# Designing a minibinder for Streptomyces Imm1

A largely nonpolar helical surface poses a problem of fit: a binder must cover its hydrocarbon groups closely without stranding the polar atoms around them. The site on Imm1, an immunity protein from Streptomyces, is such a surface, bordered by loops. Every structure and effect described here is a prediction, and none comes from a binding experiment.

Target sequence: MFEIRVICDPADADRVTAALTTAFAIGDARRYPTRDGKRTRLYLAADHHPAPKDWPTPEQAYASAPSINSEIGWTACTLATAECFTELDREFYLRKAALLDRIALLDEPAGTDGDATDTAFAAAVYLLDIDQPGVICDPRAYVRQQYARLHDQ

Starting binder sequence: GEDFEEELRKIFYYILAILDDPEAKEEFKERVLKEIIEILRKLQEDDDEESIRKLAKLLDSFEESQ

Predicted structure:
Amino acid sequence: MFEIRVICDPADADRVTAALTTAFAIGDARRYPTRDGKRTRLYLAADHHPAPKDWPTPEQAYASAPSINSEIGWTACTLATAECFTELDREFYLRKAALLDRIALLDEPAGTDGDATDTAFAAAVYLLDIDQPGVICDPRAYVRQQYARLHDQ
Amino acid sequence: GEDFEEELRKIFYYILAILDDPEAKEEFKERVLKEIIEILRKLQEDDDEESIRKLAKLLDSFEESQ
């Protein structure tokens, strides 16, 4: 595990991040302006890519998933009936994160909703915080792996 | 089909925001719980455009009283 630090033009930040994500597994990523405001600092938590066979594609992970509408119903109903300040189980958070990932995947190609991407990422990070797996990985890829394992049981 | 599915996703994010606030969650449960839960259970079984319209109407009423 290692940290990547980059100083670059703000216009290059996305392209640099994309290139690094191809070469490495990137977990937490933070951006800050430099003191003069002319450039961007990137701080990227990184590791080598895990073996490719261990990380399913979205199509593989969700092949047997119930419809998005059905999972919306289940997720919202479960939250609405839960007592305030009651912890829900890990399966709930995994299914919620998977649902939000699926919704984000629908919207990202069209570029229509950045909030969907942020919401999916936050739910995925929350599952990582529950599980504490000790690896650096894309949080949403982790959700796909865990969801696939849930359906393999 | 896609307009109605997009509307449901927007409704879902609104519900998540309400349920993330304990005080709003208790008011939401008190005012709309039985009707919303029955609609949400129907959505678990079937895609139903009428159920989504009912859900939207209930949430609009709840929102106007906030």

The binder has 66 residues and meets the target mainly through its first two helices. Below, residues numbered up to 66 are the binder's, and all higher numbers are the target's. Each design is made from, and compared with, the working design, meaning the best so far. Changes carry forward only when predicted affinity increases.

Design 1. The changes p.Ile15Val, p.Leu16Pro and p.Leu19Ile all fall in helix 1. Ile15 grazes Ala76, Leu16 lies loosely by Leu79, Lys96 and Leu100, and Leu19 rests on Leu79 and Ala80. Predicted affinity decreases sharply, and no reliable complex emerges. Proline lacks the amide hydrogen that a helix needs, making it a plausible cause, though the other changes may contribute.

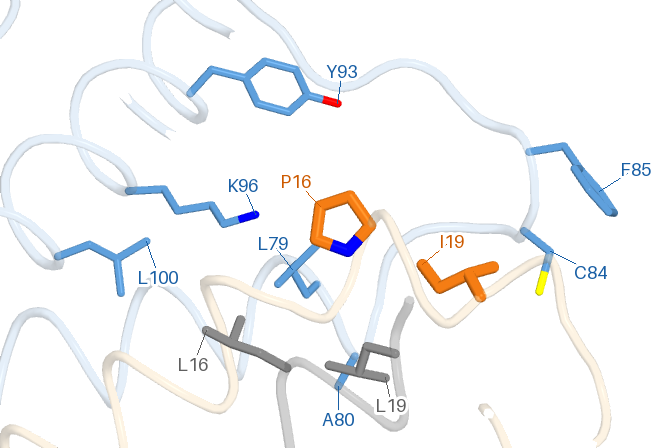
The changes p.Leu19Ile and p.Leu16Pro, overlaid on the earlier pose near Leu79, Ala80 and Leu100, with old side chains gray, new ones orange and target residues blue. Each close-up shows one of several predicted models, with close polar atoms joined by dashes; the discussion ignores those that don't recur across predictions.

Design 2. This combines p.Tyr13Phe, p.Leu43Ile and p.Asp47Asn. Tyr13 in helix 1 covers Leu100, Ile103 and Thr119; Leu43 in helix 2 skims Asn69, Ser70 and Gly73; the loop residue Asp47 leans on Asn69. Predicted affinity is essentially unchanged, so the starting sequence stays. Phe13 keeps the ring's contacts and adds Ala116, Ile43 remains peripheral, and Asn47 hydrogen-bonds to Asn69. The tyrosine hydroxyl therefore seems dispensable.

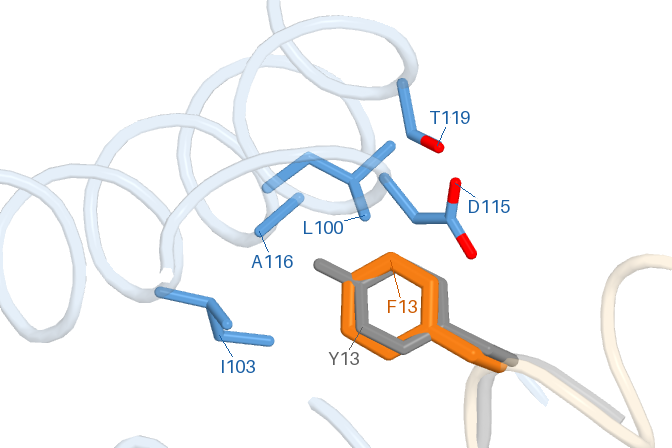
The change p.Tyr13Phe beside Leu100, Ile103, Ala116 and Thr119.

Design 3. Helix 2 receives p.Pro22Val, p.Leu40Lys and p.Arg41Glu. Pro22 sits against Phe85, Leu40 covers Ala76 and Cys77, and Arg41 just reaches Cys77. The result is a large decrease in predicted affinity, with the binder's placement uncertain. Lysine at 40 would bring a charge onto a nonpolar patch, a likely cost that cannot be separated from the rest.

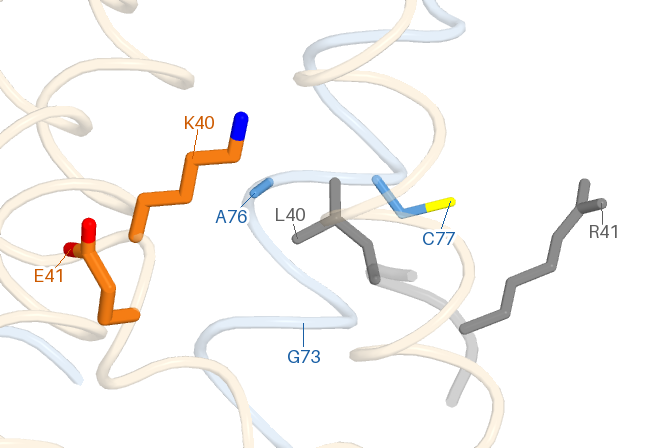
The changes p.Leu40Lys and p.Arg41Glu, overlaid on the earlier pose by Ala76 and Cys77.

Design 4. Here p.Ile15Pro accompanies p.Lys29Glu. Ile15 has marginal contact with Ala76, as does Lys29 in helix 2 with Ala80, Ala82 and Glu83. Predicted affinity decreases greatly, leaving no dependable model of the interface. Proline may distort helix 1, while Glu29 could repel Glu83.

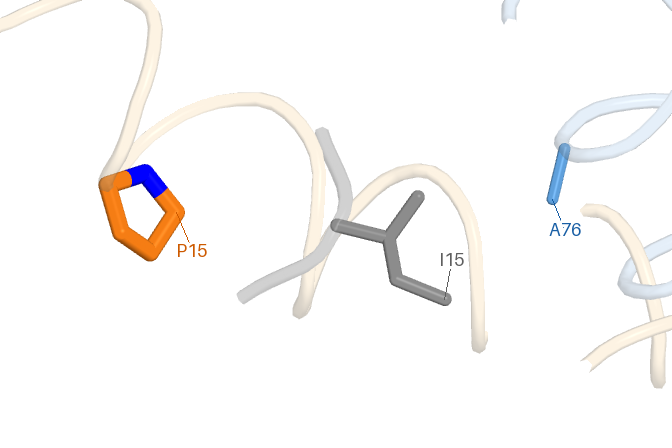
The change p.Ile15Pro, overlaid on the earlier pose near Ala76.

Design 5. The changes are p.Gly1Ser, p.Lys29Gln and p.Leu43Ile. Terminal Gly1 has no regular target partner, Lys29 brushes Ala80, Ala82 and Glu83, and Leu43 skims Asn69, Ser70 and Gly73. Predicted affinity increases, and this becomes the working design. Neither Ser1 nor Gln29 makes a persistent contact, and Ile43 still only skims the surface, although binder Arg9 now reaches Leu106. These contacts do not readily explain the gain.

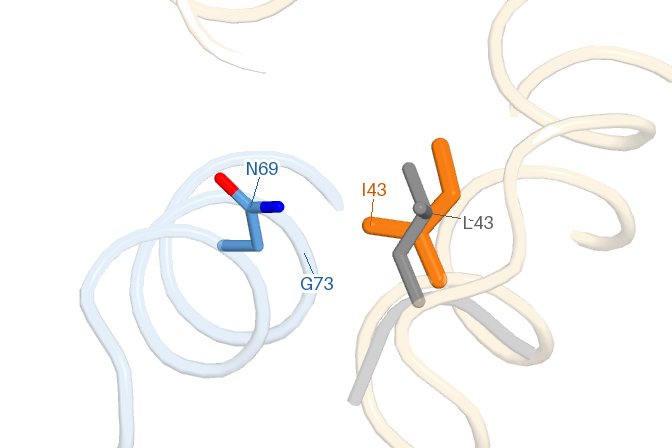
The change p.Leu43Ile near Asn69 and Gly73.

Design 6. Next come p.Phe12Ile, p.Lys25Leu and p.Gln44Asn. Phe12 in helix 1 nestles among Ile72, Thr75, Ala76, Leu99 and Ile103. In helix 2, Lys25 hydrogen-bonds to the backbone of Leu79, Ala80 and Ala82, while Gln44 lies over Gly73 and Trp74 and bonds to Ser70 through its own backbone. Predicted affinity decreases steeply, and the complex cannot be modelled with confidence. Isoleucine may underfill the pocket, leucine has no side-chain hydrogen-bond donor, and asparagine has less reach; any could matter.

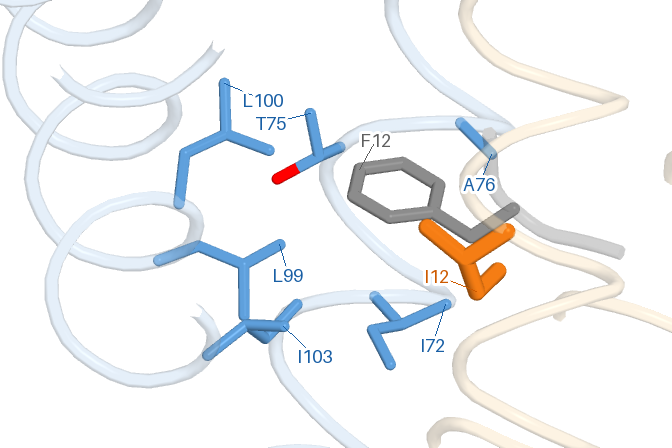
The change p.Phe12Ile among Ile72, Thr75, Ala76, Leu99 and Ile103.

Design 7. This pairs p.Leu16Phe with p.Leu33Asp. Leu16 lightly contacts Leu79, Lys96 and Leu100, and Leu33 in helix 2 grazes Ala80. A large decrease in predicted affinity follows, without a settled binding position. The ring may crowd its neighbors, and aspartate would be costly to strip of water beside an alanine.

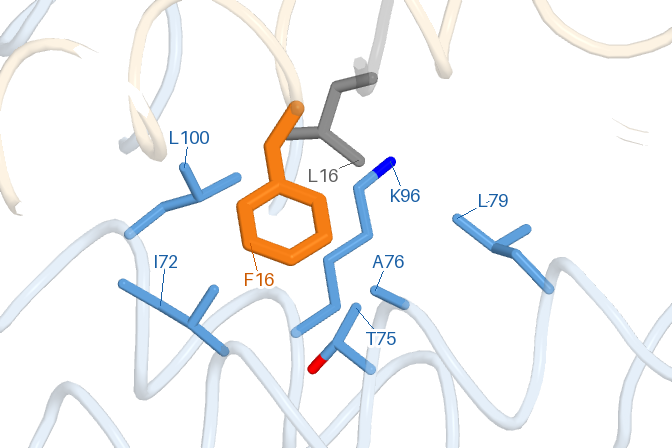
The change p.Leu16Phe near Leu79, Lys96 and Leu100.

Design 8. The changes are p.Leu16Trp and p.Ile37Asn. Leu16 again starts near Leu79, Lys96 and Leu100, while Ile37 in helix 2 rests on Ala80. Predicted affinity decreases markedly, and the docking is unresolved. Light contact at 16 need not mean room for tryptophan, though the loss of nonpolar surface at 37 is an equally reasonable explanation.

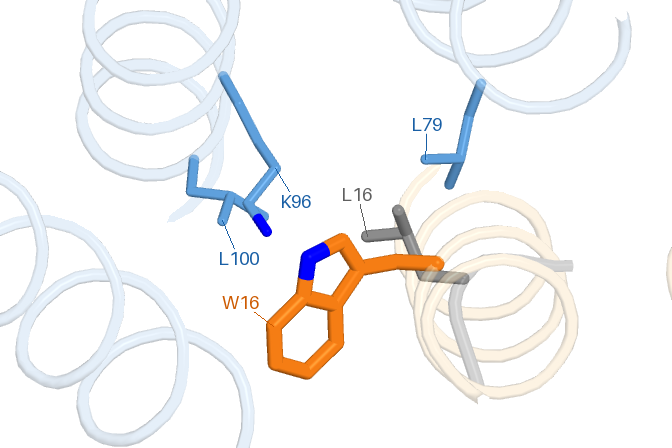
The change p.Leu16Trp beside Leu79, Lys96 and Leu100.

Design 9. Early in helix 1, p.Glu5Asn and p.Leu8Ser are joined by p.Leu33Val in helix 2. Glu5 brushes Asn69, Leu8 lies against Asn69 and Ile72, and Leu33 grazes Ala80. Predicted affinity decreases by a wide margin, with no trustworthy arrangement of the chains. Serine probably leaves Ile72 poorly covered, and all three replacements favor helices less than the originals do.

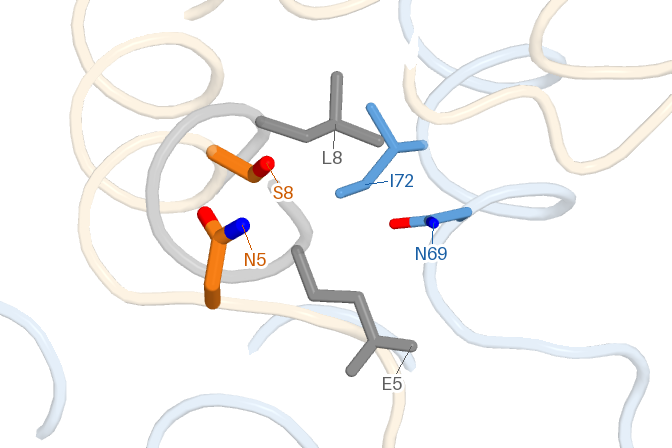
The changes p.Leu8Ser and p.Glu5Asn by Asn69 and Ile72.

Design 10. Each helix takes one change: p.Ile15Ser, p.Arg41Ile and p.Ile52Thr. Ile15 grazes Ala76, Arg41 lies on Cys77, and Ile52 in helix 3 just meets Asn69. Predicted affinity undergoes a large decrease, and no clear interface is found. Both isoleucines touch the target so lightly that making them polar may chiefly harm the binder's own fold.

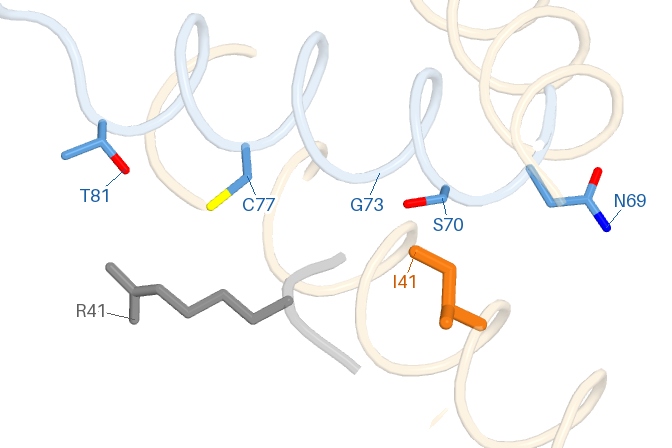
The change p.Arg41Ile, overlaid on the earlier pose near Cys77 and Thr81.

Design 11. This tests p.Phe12Trp with p.Leu33Ile. Phe12 occupies the pocket lined by Ile72, Thr75, Ala76, Leu99 and Ile103, and Leu33 sits at the edge of Ala80. Predicted affinity decreases sharply, and the bound geometry is uncertain. Since the other change is fairly conservative, an oversized ring at 12 is the natural suspect, although isoleucine's branching near the backbone could also matter.

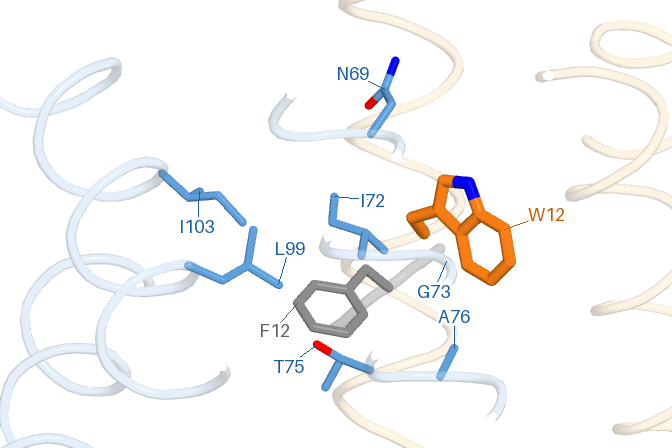
The change p.Phe12Trp among Ile72, Thr75, Ala76, Leu99 and Ile103.

Design 12. The changes are p.Phe12Tyr, p.Leu16Phe and p.Glu26Asp. Phe12 sits in its pocket, Leu16 borders Leu79, Lys96 and Leu100, and Glu26 in helix 2 brushes Cys84 and Phe85. There is a steep decrease in predicted affinity, with no credible docking. A buried hydroxyl at 12 might lack a partner, but Phe16 also appears in design 7 and may share the blame.

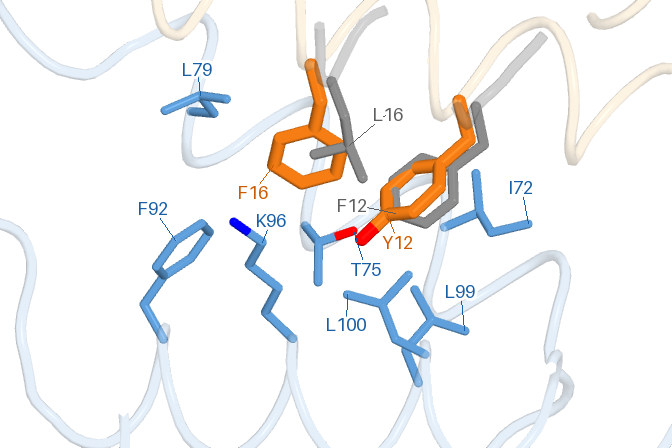
The changes p.Phe12Tyr and p.Leu16Phe near Ile72, Thr75, Leu79, Leu99 and Leu100.

Design 13. Here p.Arg9Glu joins p.Leu40Ala and p.Gln44Val. Arg9 in helix 1 stretches along Ile103 and Leu106, Leu40 covers Ala76 and Cys77, and Gln44 lies across Gly73 and Trp74. Predicted affinity decreases greatly, and the binder finds no consistent seat. All three side chains become shorter, which plausibly uncovers target surface, and Glu9 brings negative charge toward Asp107.

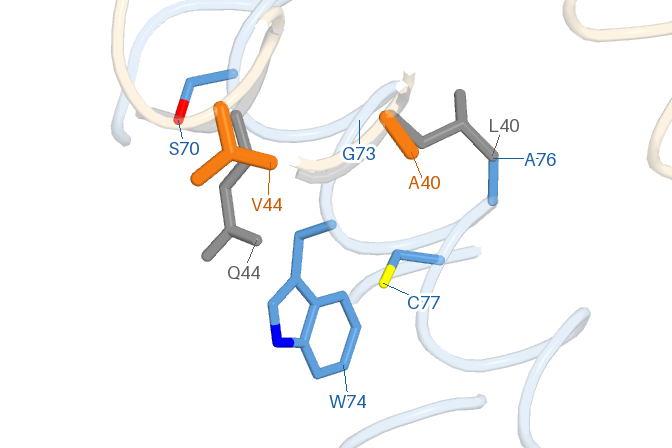
The changes p.Gln44Val and p.Leu40Ala near Gly73, Trp74, Ala76 and Cys77.

Design 14. Two charges reverse with p.Lys25Glu and p.Arg41Glu. Lys25 bonds to the backbone of Leu79, Ala80 and Ala82 and touches Cys84, while Arg41 rests on Cys77. Predicted affinity decreases. Glu41 still meets Cys77, but Glu25 has no lasting target contact, and binder Pro22 loses Phe85. This points toward position 25: carbonyl oxygens at the end of a helix welcome lysine's positive amine and would repel a carboxylate.

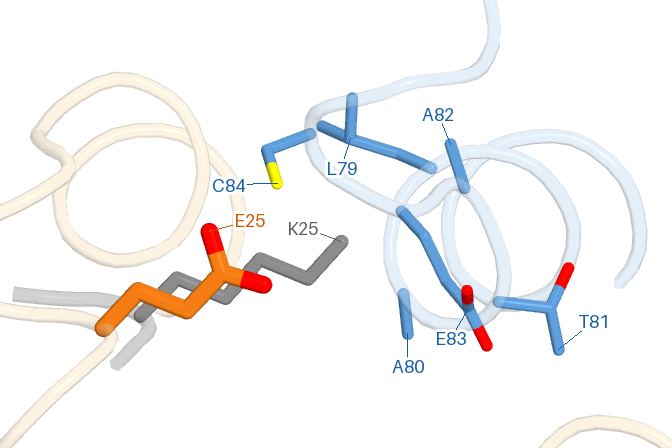
The change p.Lys25Glu beside Leu79, Ala80, Ala82 and Cys84.

Design 15. The pair is p.Arg9Trp and p.Ile37Val. Arg9 lies along Ile103 and Leu106, and Ile37 rests on Ala80. An increase in predicted affinity makes this the working design. Trp9 covers the same residues as arginine, Val37 now meets Cys77, and binder Leu33 gains Thr81. The smaller residue at 37 may let helix 2 settle more snugly, or the ring at 9 may help; this design cannot distinguish them.

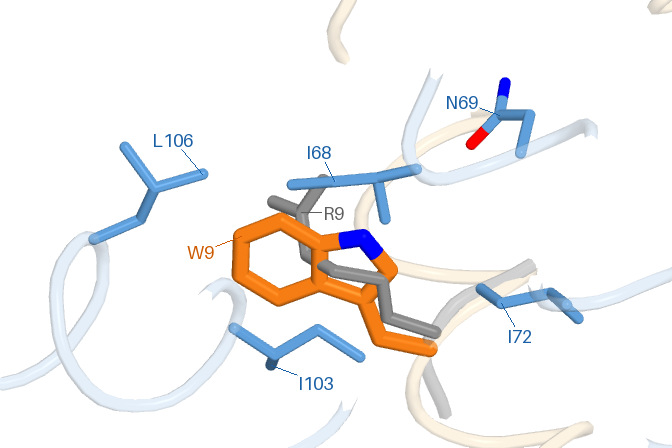
The change p.Arg9Trp beside Ile103 and Leu106.

Design 16. The changes are p.Phe12Trp, p.Tyr13Trp and p.Gln44Tyr. Phe12 fills its pocket, Tyr13 covers Leu100, Ile103, Ala116 and Thr119, and Gln44 spans Gly73 and Trp74. Predicted affinity decreases heavily, and no convincing complex forms in the model. Enlarging all three side chains may keep the helices from seating, consistent with the result for Trp12 in design 11.

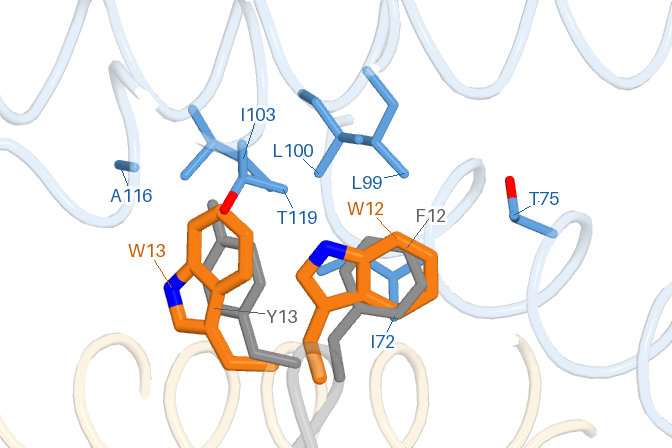
The changes p.Phe12Trp and p.Tyr13Trp near Ile72, Leu99, Leu100, Ile103 and Thr119.

Design 17. This combines p.Ile11Val with p.Gln44His. Ile11 in helix 1 has no regular target contact, while Gln44 covers Gly73 and Trp74 and bonds through its backbone to Ser70. The decrease in predicted affinity is large. Yet His44 keeps those contacts and adds hydrogen bonds to Ser70, and binder Asp20 gains a salt bridge to Lys96. Meanwhile Leu33 loses Ala80, and Gln29 loses bonds that it makes in the working design to the backbone of Ala80 and Ala82. Histidine may shift helix 2, or Val11 may loosen the binder's core; added hydrogen bonds alone are a poor guide.

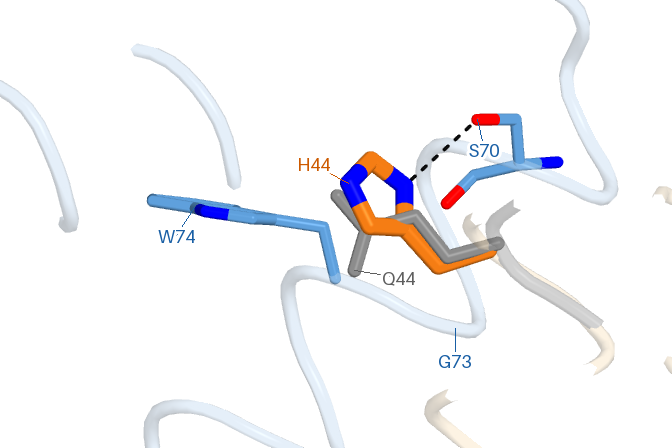
The change p.Gln44His by Ser70, Gly73 and Trp74.

Design 18. The changes are p.Trp9Arg, p.Glu26Lys and p.Gln44Glu. Trp9 covers Ile103 and Leu106, Glu26 brushes Cys84, and Gln44 lies on Gly73 and Trp74 with its backbone bonded to Ser70. Predicted affinity increases, and all three enter the working design. Each new residue keeps its predecessor's contacts, so these leave the gain unexplained. Glutamate preserves glutamine's shape, and Lys26 may suit the nearby Glu83. Tryptophan at 9 is evidently not required.

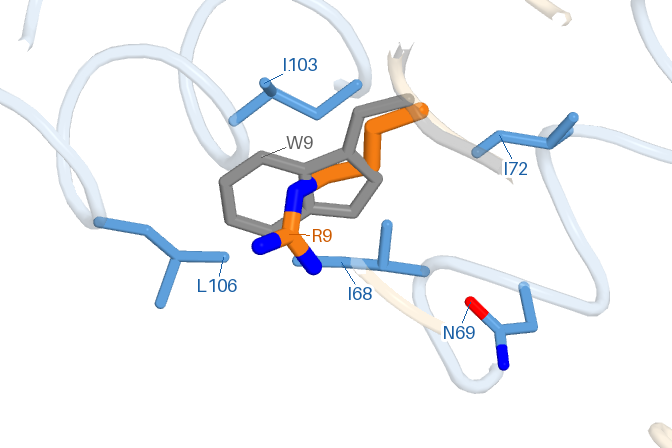
The change p.Trp9Arg beside Ile103 and Leu106.

Design 19. Here the changes are p.Tyr13Trp, p.Leu33Ser and p.Arg41Leu. Tyr13 covers Leu100, Ile103, Ala116 and Thr119, Leu33 rests on Ala80 and Thr81, and Arg41 lies on Cys77. Predicted affinity decreases sharply. Trp13 loses Ile103, and Ser33 only grazes Ala80. Leu41 retains Cys77, but binder Val37 trades it for Thr81. Poorer nonpolar coverage by both helices is a likely reason.

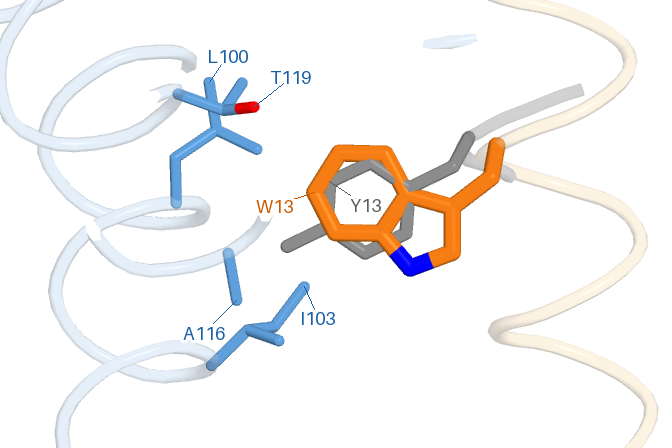
The change p.Tyr13Trp among Leu100, Ile103, Ala116 and Thr119.

The best design overall is design 18, which has a confidently modelled interface and far higher predicted affinity than the start. It carries p.Gly1Ser, p.Glu26Lys, p.Lys29Gln, p.Ile37Val, p.Leu43Ile and p.Gln44Glu.

Final binder sequence: SEDFEEELRKIFYYILAILDDPEAKKEFQERVLKEIVEILRKIEEDDDEESIRKLAKLLDSFEESQ

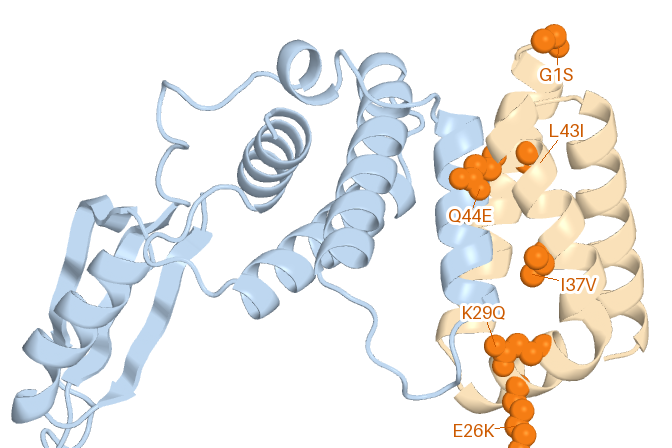
The final complex, with the target pale blue, the binder pale orange and side chains that differ from the start as orange spheres.

Because changes always come in groups, the preferences at single positions remain inferences. On helix 1, the predictions favor phenylalanine at 12 in the pocket between Ile72 and Ile103, tyrosine or phenylalanine at 13 over Leu100 and Thr119, and leucines at 8 and 19 against Ile72 and Leu79, respectively. Position 9 accepts a long side chain, arginine or tryptophan, across Ile103 and Leu106.

On helix 2, they favor Leu33, Val37 and Leu40 over the strip of Ala76, Cys77, Ala80 and Thr81, with Pro22 against Phe85 and Arg41 along Cys77. Hydrogen-bond donors, Lys25 and Gln29, suit the target backbone from Leu79 to Ala82. Glutamate or glutamine fits position 44 above Gly73 and Trp74, and aspartate or asparagine fits 47 beside Asn69.

The predictions argue against proline within helix 1, replacing Phe12, tryptophan at 13, aromatic rings at 16 or 44, negative charge at 25, and polar or charged groups in place of the nonpolar side chains at 8, 15, 33, 37 and 40.